# Side-chain changes in a minibinder against a Marivirga tractuosa helix-turn-helix protein

A phenylalanine set beside an arginine on one helix distinguished the site on the target, a helix-turn-helix domain protein from Marivirga tractuosa. Every structure and binding outcome reported here came from computational prediction, not measurement.

Target sequence: MLGQFYLSIVEELLKEYFADVLKEVRLEKGLTQQKLCDLANMERVVLSRIERKISFPSIPTLFRLCVVLGIKPSEIVKKVESRQNKA

Starting binder, 64 residues: MIKKILKIILKKEYKDLQNALRKKGKNLTKKEREILKEFSKFSPKERKKNFKDMDDLLEALEED

Co-folded model of the target and the binder:
Amino acid sequence: MLGQFYLSIVEELLKEYFADVLKEVRLEKGLTQQKLCDLANMERVVLSRIERKISFPSIPTLFRLCVVLGIKPSEIVKKVESRQNKA
Amino acid sequence: MIKKILKIILKKEYKDLQNALRKKGKNLTKKEREILKEFSKFSPKERKKNFKDMDDLLEALEED
């Protein structure tokens, strides 16, 4: 059954689209990675891994980023969907 | 497709958090302990907002 393989591919696409959206929103706010991490009280390596498409954030991490960026988590998801539809 | 996978991931993590809270920190799985630890870093006010934001997110994921 290819279901497990399919889920792995979709998870990698999720990491890719999420990282792209996060970077776009961060740059729109004029924030460096370091500044965003300082405001969100998180380690630079955590954000770096997310933006390098290596990891997907936990729910708490996602929410901390959204608070600092001034955007709702649901809005991030809509932006990810928009990128998927363009591909 | 990505929306469906994201919904699955988020519902699983949200369920793990709800279970950890219901168990009052006892007999937690590794995943439950990890998410509760991260969630506990928020203030009480932030936790209330996070639950509202999670509900809004899950509702948005149901929209097609």

The binder's first helix lay against a largely hydrophobic target surface including Val10, Leu14, Phe56 and Ile59. Its second helix met target Pro60, and its third covered Phe63, Pro73 and Val77. Each trial changed the best design so far, called the parent, and was compared with it.

## Trial 1: Lys41Glu

According to the structural model, Lys41Glu left binding essentially unaffected. In the binder's second helix, Lys41 had sat near the like charge of target Arg64, whereas glutamate formed a salt bridge with it. Water may have screened both interactions. The parent was kept.

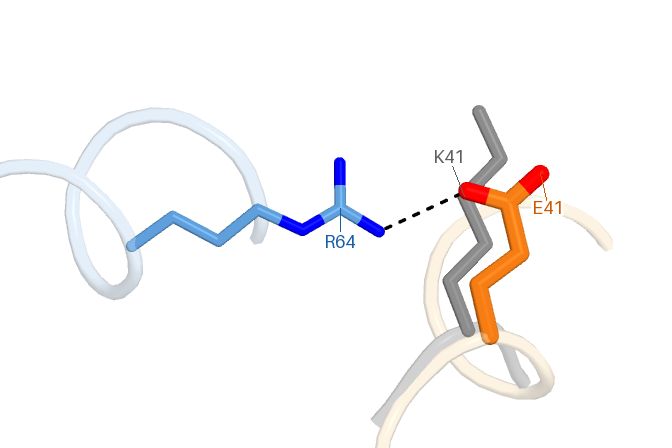
Lys41Glu near target Arg64, with the old side chain gray, the new one orange and the target residue blue. Each close-up shows one of several predicted models, with close polar atoms joined by dashes; the discussion ignores those that don't recur across predictions.

## Trial 2: Asp16Leu

Asp16Leu left predicted affinity about as it was. Neither side chain at this first-helix position made lasting contact with the target, although binder Asp53 now reached target Phe63. The change was not retained.

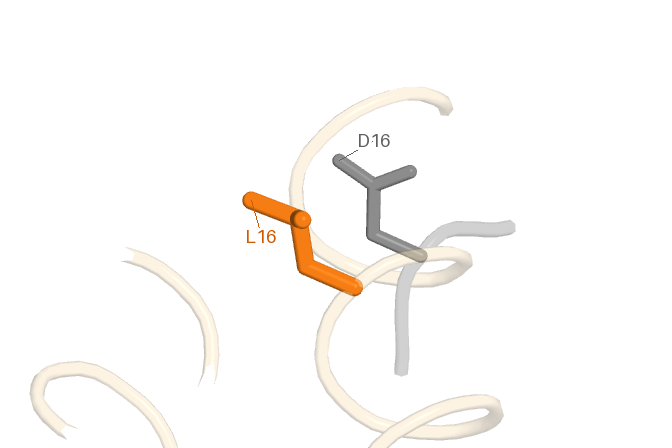
Asp16Leu, with no target residue near enough to be drawn.

## Trial 3: Ile5Leu/Lys52Glu

The sequence containing Ile5Leu/Lys52Glu was predicted to bind about as tightly as the parent, which stayed. In the first helix, leucine kept target Val10 but traded Leu7 for Glu11 and Leu14, apparently an even exchange. Binder position 52 remained outside the interface.

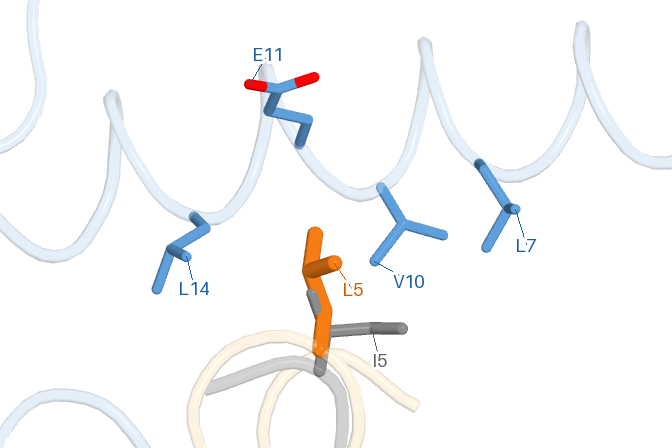
Ile5Leu with target Leu7, Val10, Glu11 and Leu14.

## Trial 4: Phe39Trp/Asn50Gln

The binder was altered by Phe39Trp/Asn50Gln, and its modelled grip stayed much the same. In the second helix, tryptophan rested on target Pro60, which phenylalanine had only grazed. In the third, glutamine lay against target Phe63 as asparagine had. Neither change was kept.

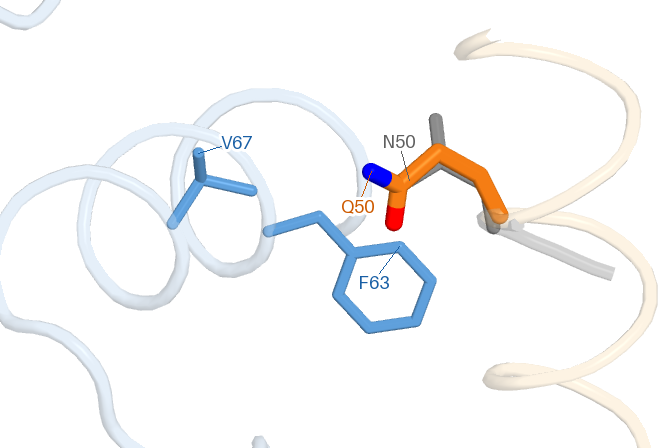
Asn50Gln with target Phe63 and Val67.

## Trial 5: Leu10Tyr/Lys49Gln

In the structural model, Leu10Tyr/Lys49Gln greatly increased binding. Binder Leu10, in the first helix, had contacted target Ile59. Tyrosine also reached Phe18 and Ser58 and hydrogen-bonded to the backbone of Pro57. Nearby, binder Leu6 shifted from target Phe56 to Phe18, and binder Ile9 took up Phe56.

Position 49 made no stable target contact in either form. Tyrosine, pairing an aromatic ring with a hydroxyl suited to a loop backbone, was thus the likelier contributor, although it was not tested alone. This design became the parent.

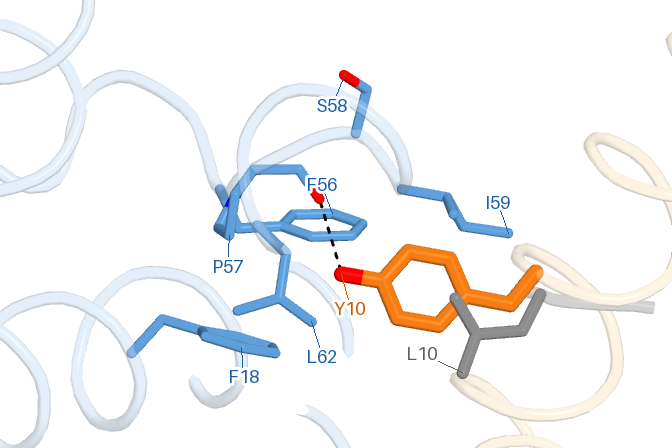
Leu10Tyr with target Phe18, Phe56, Pro57, Ser58, Ile59 and Leu62.

## Trial 6: Ile9Val/Tyr10Ser

Ile9Val/Tyr10Ser sharply weakened predicted affinity and was rejected. The binder could not be placed reliably, so its new contacts were unknown. Both side chains were shortened, plausibly withdrawing position 9 from target Phe56 and position 10 from Phe18 and the Pro57 backbone.

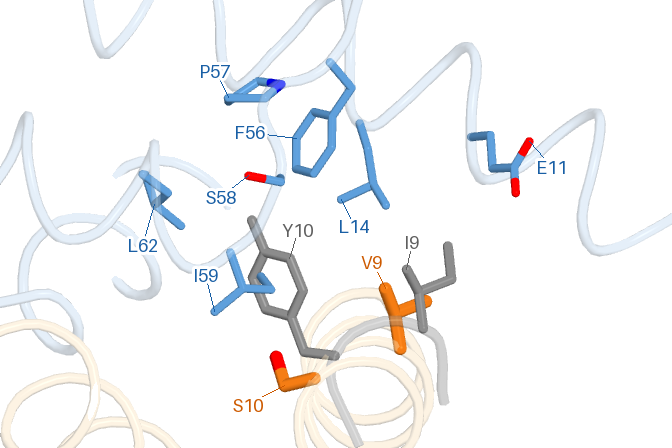
Ile9Val/Tyr10Ser with target residues including Leu14, Phe56, Pro57 and Ile59.

## Trial 7: Tyr10Leu/Phe42Lys

The sequence containing Tyr10Leu/Phe42Lys was predicted to bind far more loosely, with no dependable binding geometry. Leucine could not supply tyrosine's hydrogen bond, and lysine put a positive charge where the binder's loop residue Phe42 had met target Pro60 and Arg64. Either could have contributed, and the parent stood.

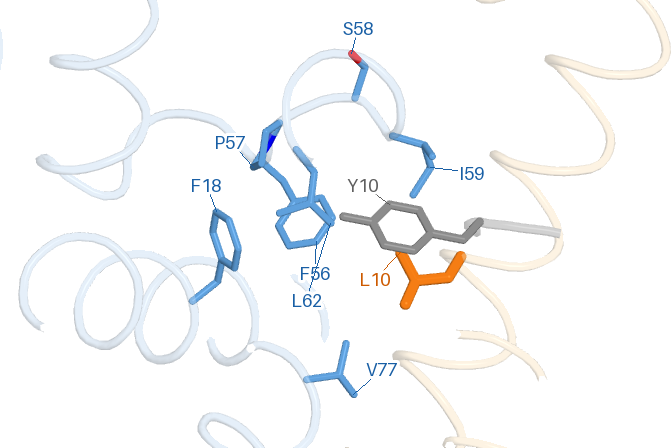
Tyr10Leu with target residues including Phe18, Pro57, Ser58 and Ile59.

## Trial 8: Leu57Val

The binder received Leu57Val, which left its computed grip about the same. This third-helix position moved from target Phe63 and Val77 to Pro73 and Ser74, while binder Ala60 reached target Lys78. The new contacts may have offset those lost. Leucine was retained.

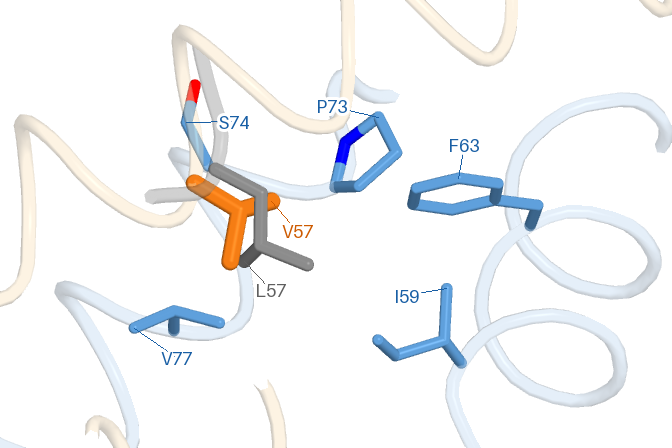
Leu57Val with target Ile59, Phe63, Pro73, Ser74 and Val77.

## Trial 9: Leu6Phe

According to the model, Leu6Phe decreased binding. The ring kept leucine's contacts with target Leu14, Phe18 and Val77 and added Phe56, but binder Ile2 lost target Val10 and Val80. The extra bulk may have displaced the start of the first helix. The change was dropped.

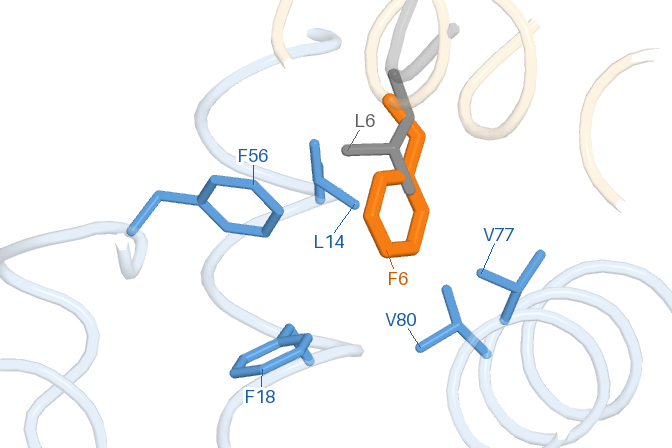
Leu6Phe with target Leu14, Phe18, Phe56, Val77 and Val80.

## Trial 10: Tyr10Val/Phe42Gln

With Tyr10Val/Phe42Gln, predicted affinity fell steeply, and the binder's placement became uncertain. Valine lacked the length and hydroxyl with which tyrosine had reached target Pro57, while glutamine removed the ring beside target Pro60 and Arg64. The effects could not be separated, and the parent was kept.

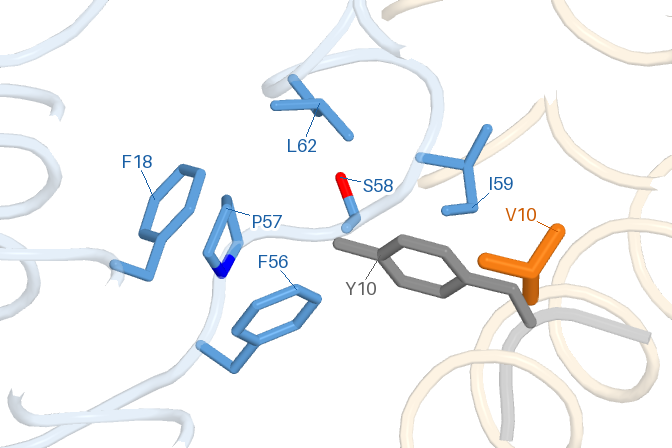
Tyr10Val with target Phe18, Phe56, Pro57, Ser58, Ile59 and Leu62.

## Trial 11: Ile2Val/Ala60Val

The sequence containing Ile2Val/Ala60Val was predicted to bind more tightly and became the parent. Binder Val2 gave up target Val80 but kept Val10, Leu13, Leu14, Tyr17 and a backbone hydrogen bond to Gln84. In the third helix, Val60 settled against target Ser74 and Lys78, which alanine had scarcely reached. That fuller packing offered a possible explanation, though neither change was isolated.

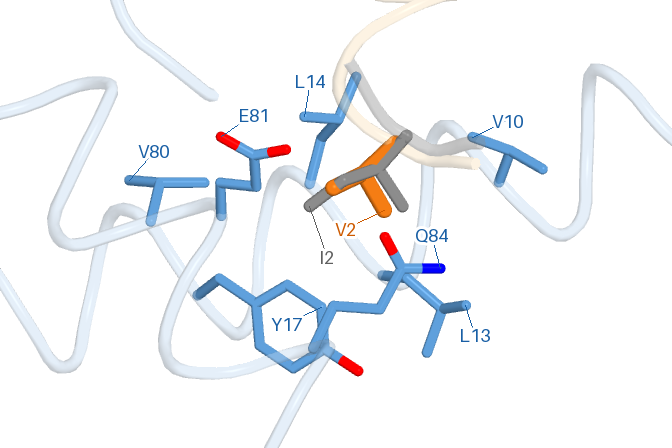
Ile2Val with target residues including Val10, Leu13, Leu14, Tyr17 and Gln84.

## Trial 12: Lys3Ile/Phe42Leu

The binder was altered by Lys3Ile/Phe42Leu. Its modelled grip loosened greatly, and no trustworthy arrangement emerged. Isoleucine could not preserve the first helix's salt bridge to target Glu81, and leucine replaced the aromatic ring lying against target Phe63 and Arg64. Either loss might have mattered, and both changes were discarded.

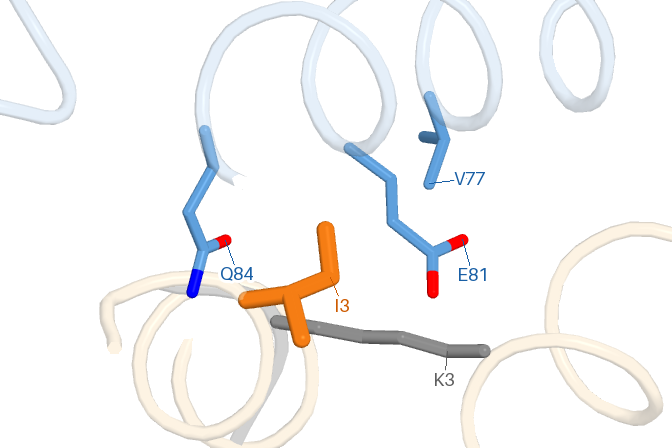
Lys3Ile with target Val77, Glu81 and Gln84.

## Trial 13: Asn50Ile

The structural model indicated that Asn50Ile greatly decreased binding. Isoleucine still touched target Phe63, but the first helix's contacts shifted: Val2 lost target Val10 and Leu13, and Leu6 exchanged target Leu14 for Phe56. Branching close to the backbone may have altered how the binder sat. The parent was retained.

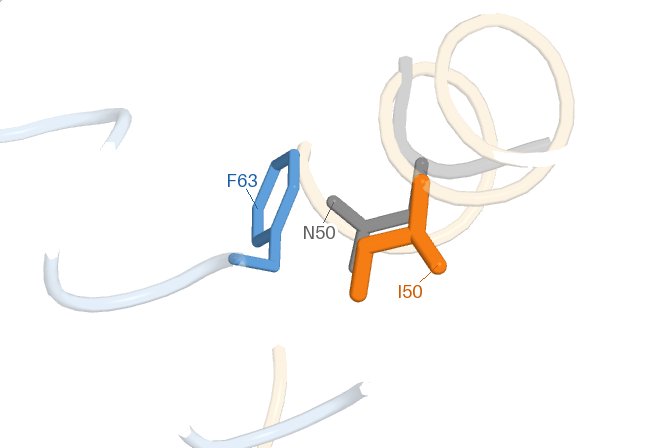
Asn50Ile with target Phe63.

## Trial 14: Asn50Leu/Asp56Glu

Asn50Leu/Asp56Glu weakened predicted affinity and was not kept. Leucine maintained contact with target Phe63, though binder Leu57 lost it. Glu56, longer than the marginally engaged aspartate, formed a salt bridge with target Lys72 and touched Ser74. Poorer packing around Phe63 may have outweighed these additions.

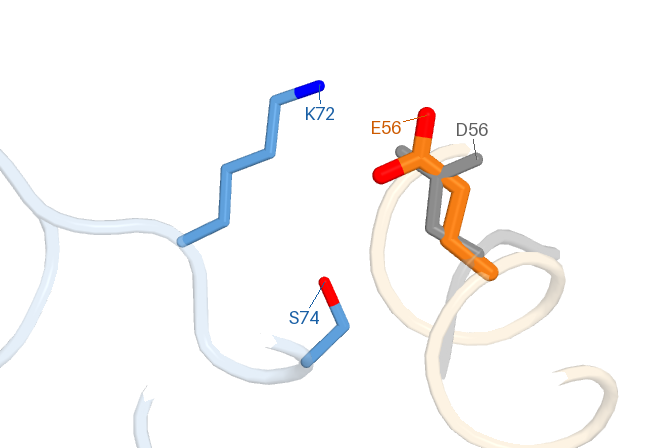
Asp56Glu with target Lys72 and Ser74.

## Trial 15: Asp53Ala

The sequence containing Asp53Ala was computed to bind far more loosely, so the parent stayed. In the third helix, aspartate had spanned target Phe63 and Pro73, whereas alanine reached only Phe63. Binder Val2, Tyr10 and Leu57 also lost contacts, suggesting that aspartate helped seat the binder even without a salt bridge to the target.

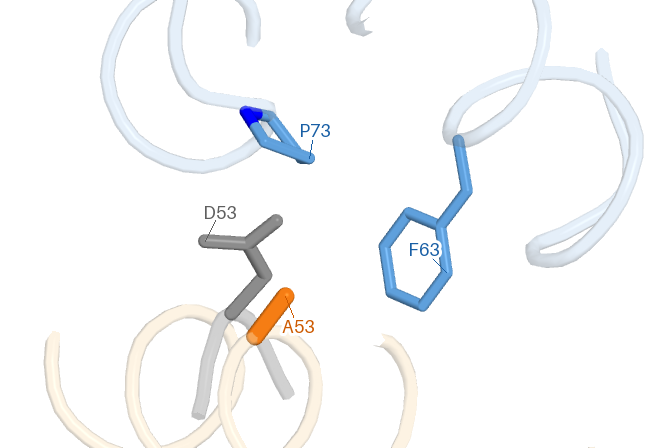
Asp53Ala with target Phe63 and Pro73.

## Trial 16: Glu38Asp/Met54Arg

The binder received Glu38Asp/Met54Arg, and its predicted grip was greatly loosened, leaving its position unresolved. Aspartate shortened a second-helix side chain that had rested on target Pro60. Arginine introduced charge where methionine had covered the hydrophobic target residues Ile59 and Phe63, a plausible penalty that was not tested separately. Neither change was retained.

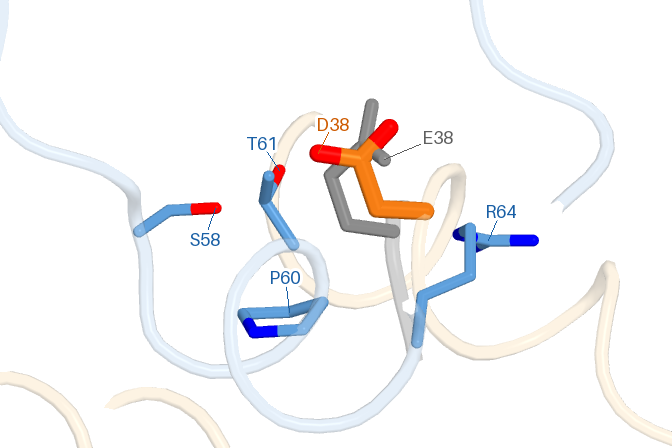
Glu38Asp with target Ser58, Pro60, Thr61 and Arg64.

## Trial 17: Val60Met

According to the structural model, Val60Met decreased binding. Methionine kept target Lys78 but exchanged Ser74 for Val77. A long, flexible chain apparently suited this spot less well than compact valine, which remained in the parent.

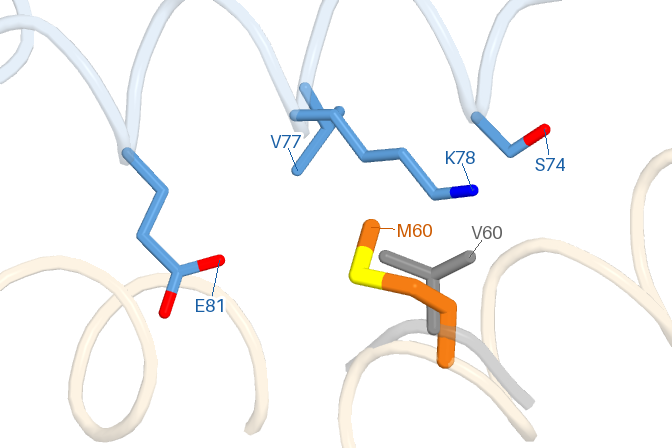
Val60Met with target Ser74, Val77, Lys78 and Glu81.

## Trial 18: Asn50Trp

Asn50Trp improved predicted affinity and was carried forward. Asparagine had contacted only target Phe63, but tryptophan also covered Ile59, and binder Tyr10 gained target Leu62. Since the isoleucine and leucine variants had fared worse, the benefit probably came from the broad aromatic ring's shape and reach rather than hydrophobicity alone.

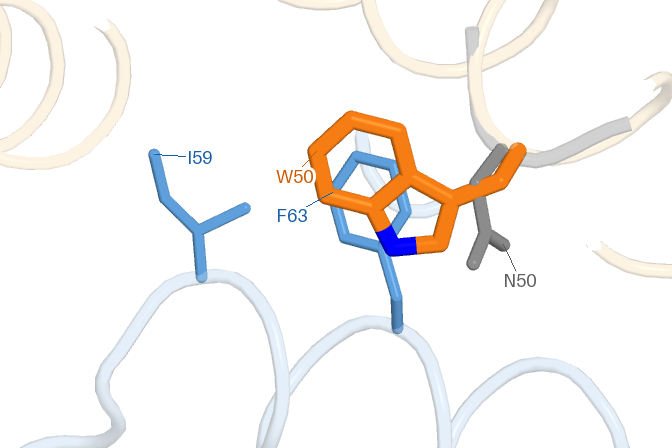
Asn50Trp with target Ile59 and Phe63.

## Trial 19: Lys41Glu

The sequence containing Lys41Glu was predicted to bind about as tightly as its parent. Glutamate turned a packing contact with target Arg64 into a salt bridge, and binder Glu38 gained hydrogen bonds to target Ser58 and Thr61, while binder Tyr10 lost target Leu62. As in the first trial, charge pairing brought no clear advantage, and lysine was kept.

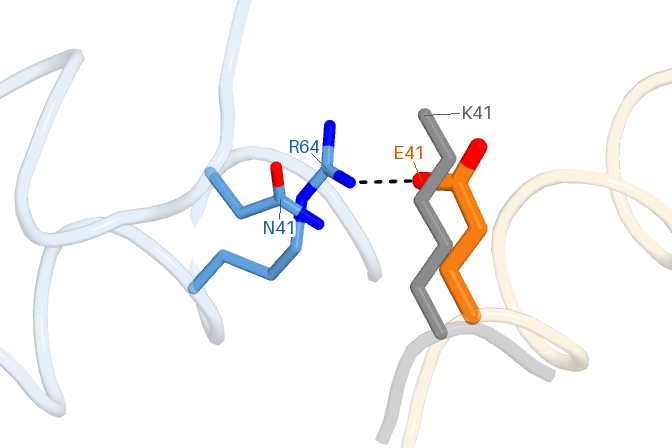
Lys41Glu with target Asn41 and Arg64.

## Final design: Ile2Val/Leu10Tyr/Lys49Gln/Asn50Trp/Ala60Val

The best design arose in trial 18. It had a confidently modelled interface and was predicted to bind far better than the starting binder.

Final sequence: MVKKILKIIYKKEYKDLQNALRKKGKNLTKKEREILKEFSKFSPKERKQWFKDMDDLLEVLEED

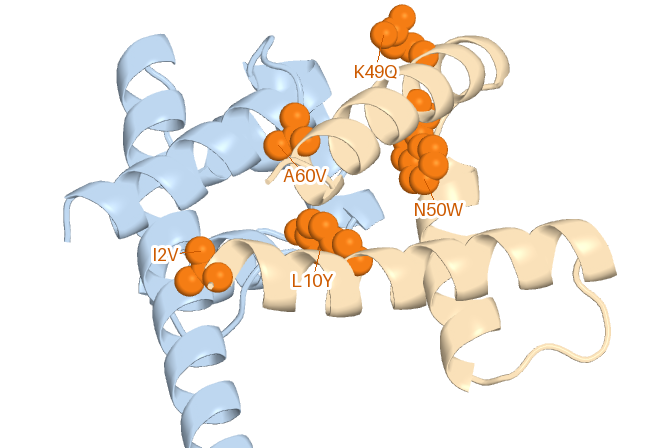
The final complex, with the target pale blue, the binder pale orange and side chains differing from the start as orange spheres.

The predictions favored aromatic binder residues around target Ile59 and Phe63. Tryptophan at position 50 spanned both and was the only change that helped when made alone. Tyrosine at position 10 combined packing with a hydrogen bond to the target's Pro57 backbone, and Phe42 lay against target Phe63 and Arg64. Every design replacing Tyr10 or Phe42 fared far worse, although each carried a second change.

Elsewhere, the models preferred modest aliphatic side chains on the binder: leucine over phenylalanine at 6, valine over methionine at 60, and valine at 2 when paired with Val60. They also favored keeping Asp53 against target Phe63 and Pro73 and, on evidence from paired changes only, Lys3 opposite target Glu81 and hydrophobic Met54 over Ile59 and Phe63. Added salt bridges to target Arg64 or Lys72 produced no better design. The predictions argued against isoleucine and possibly leucine at binder position 50, alanine at 53, extra bulk at 6 or 60 and, less certainly, smaller residues at 10 or positive charge at 42 or 54.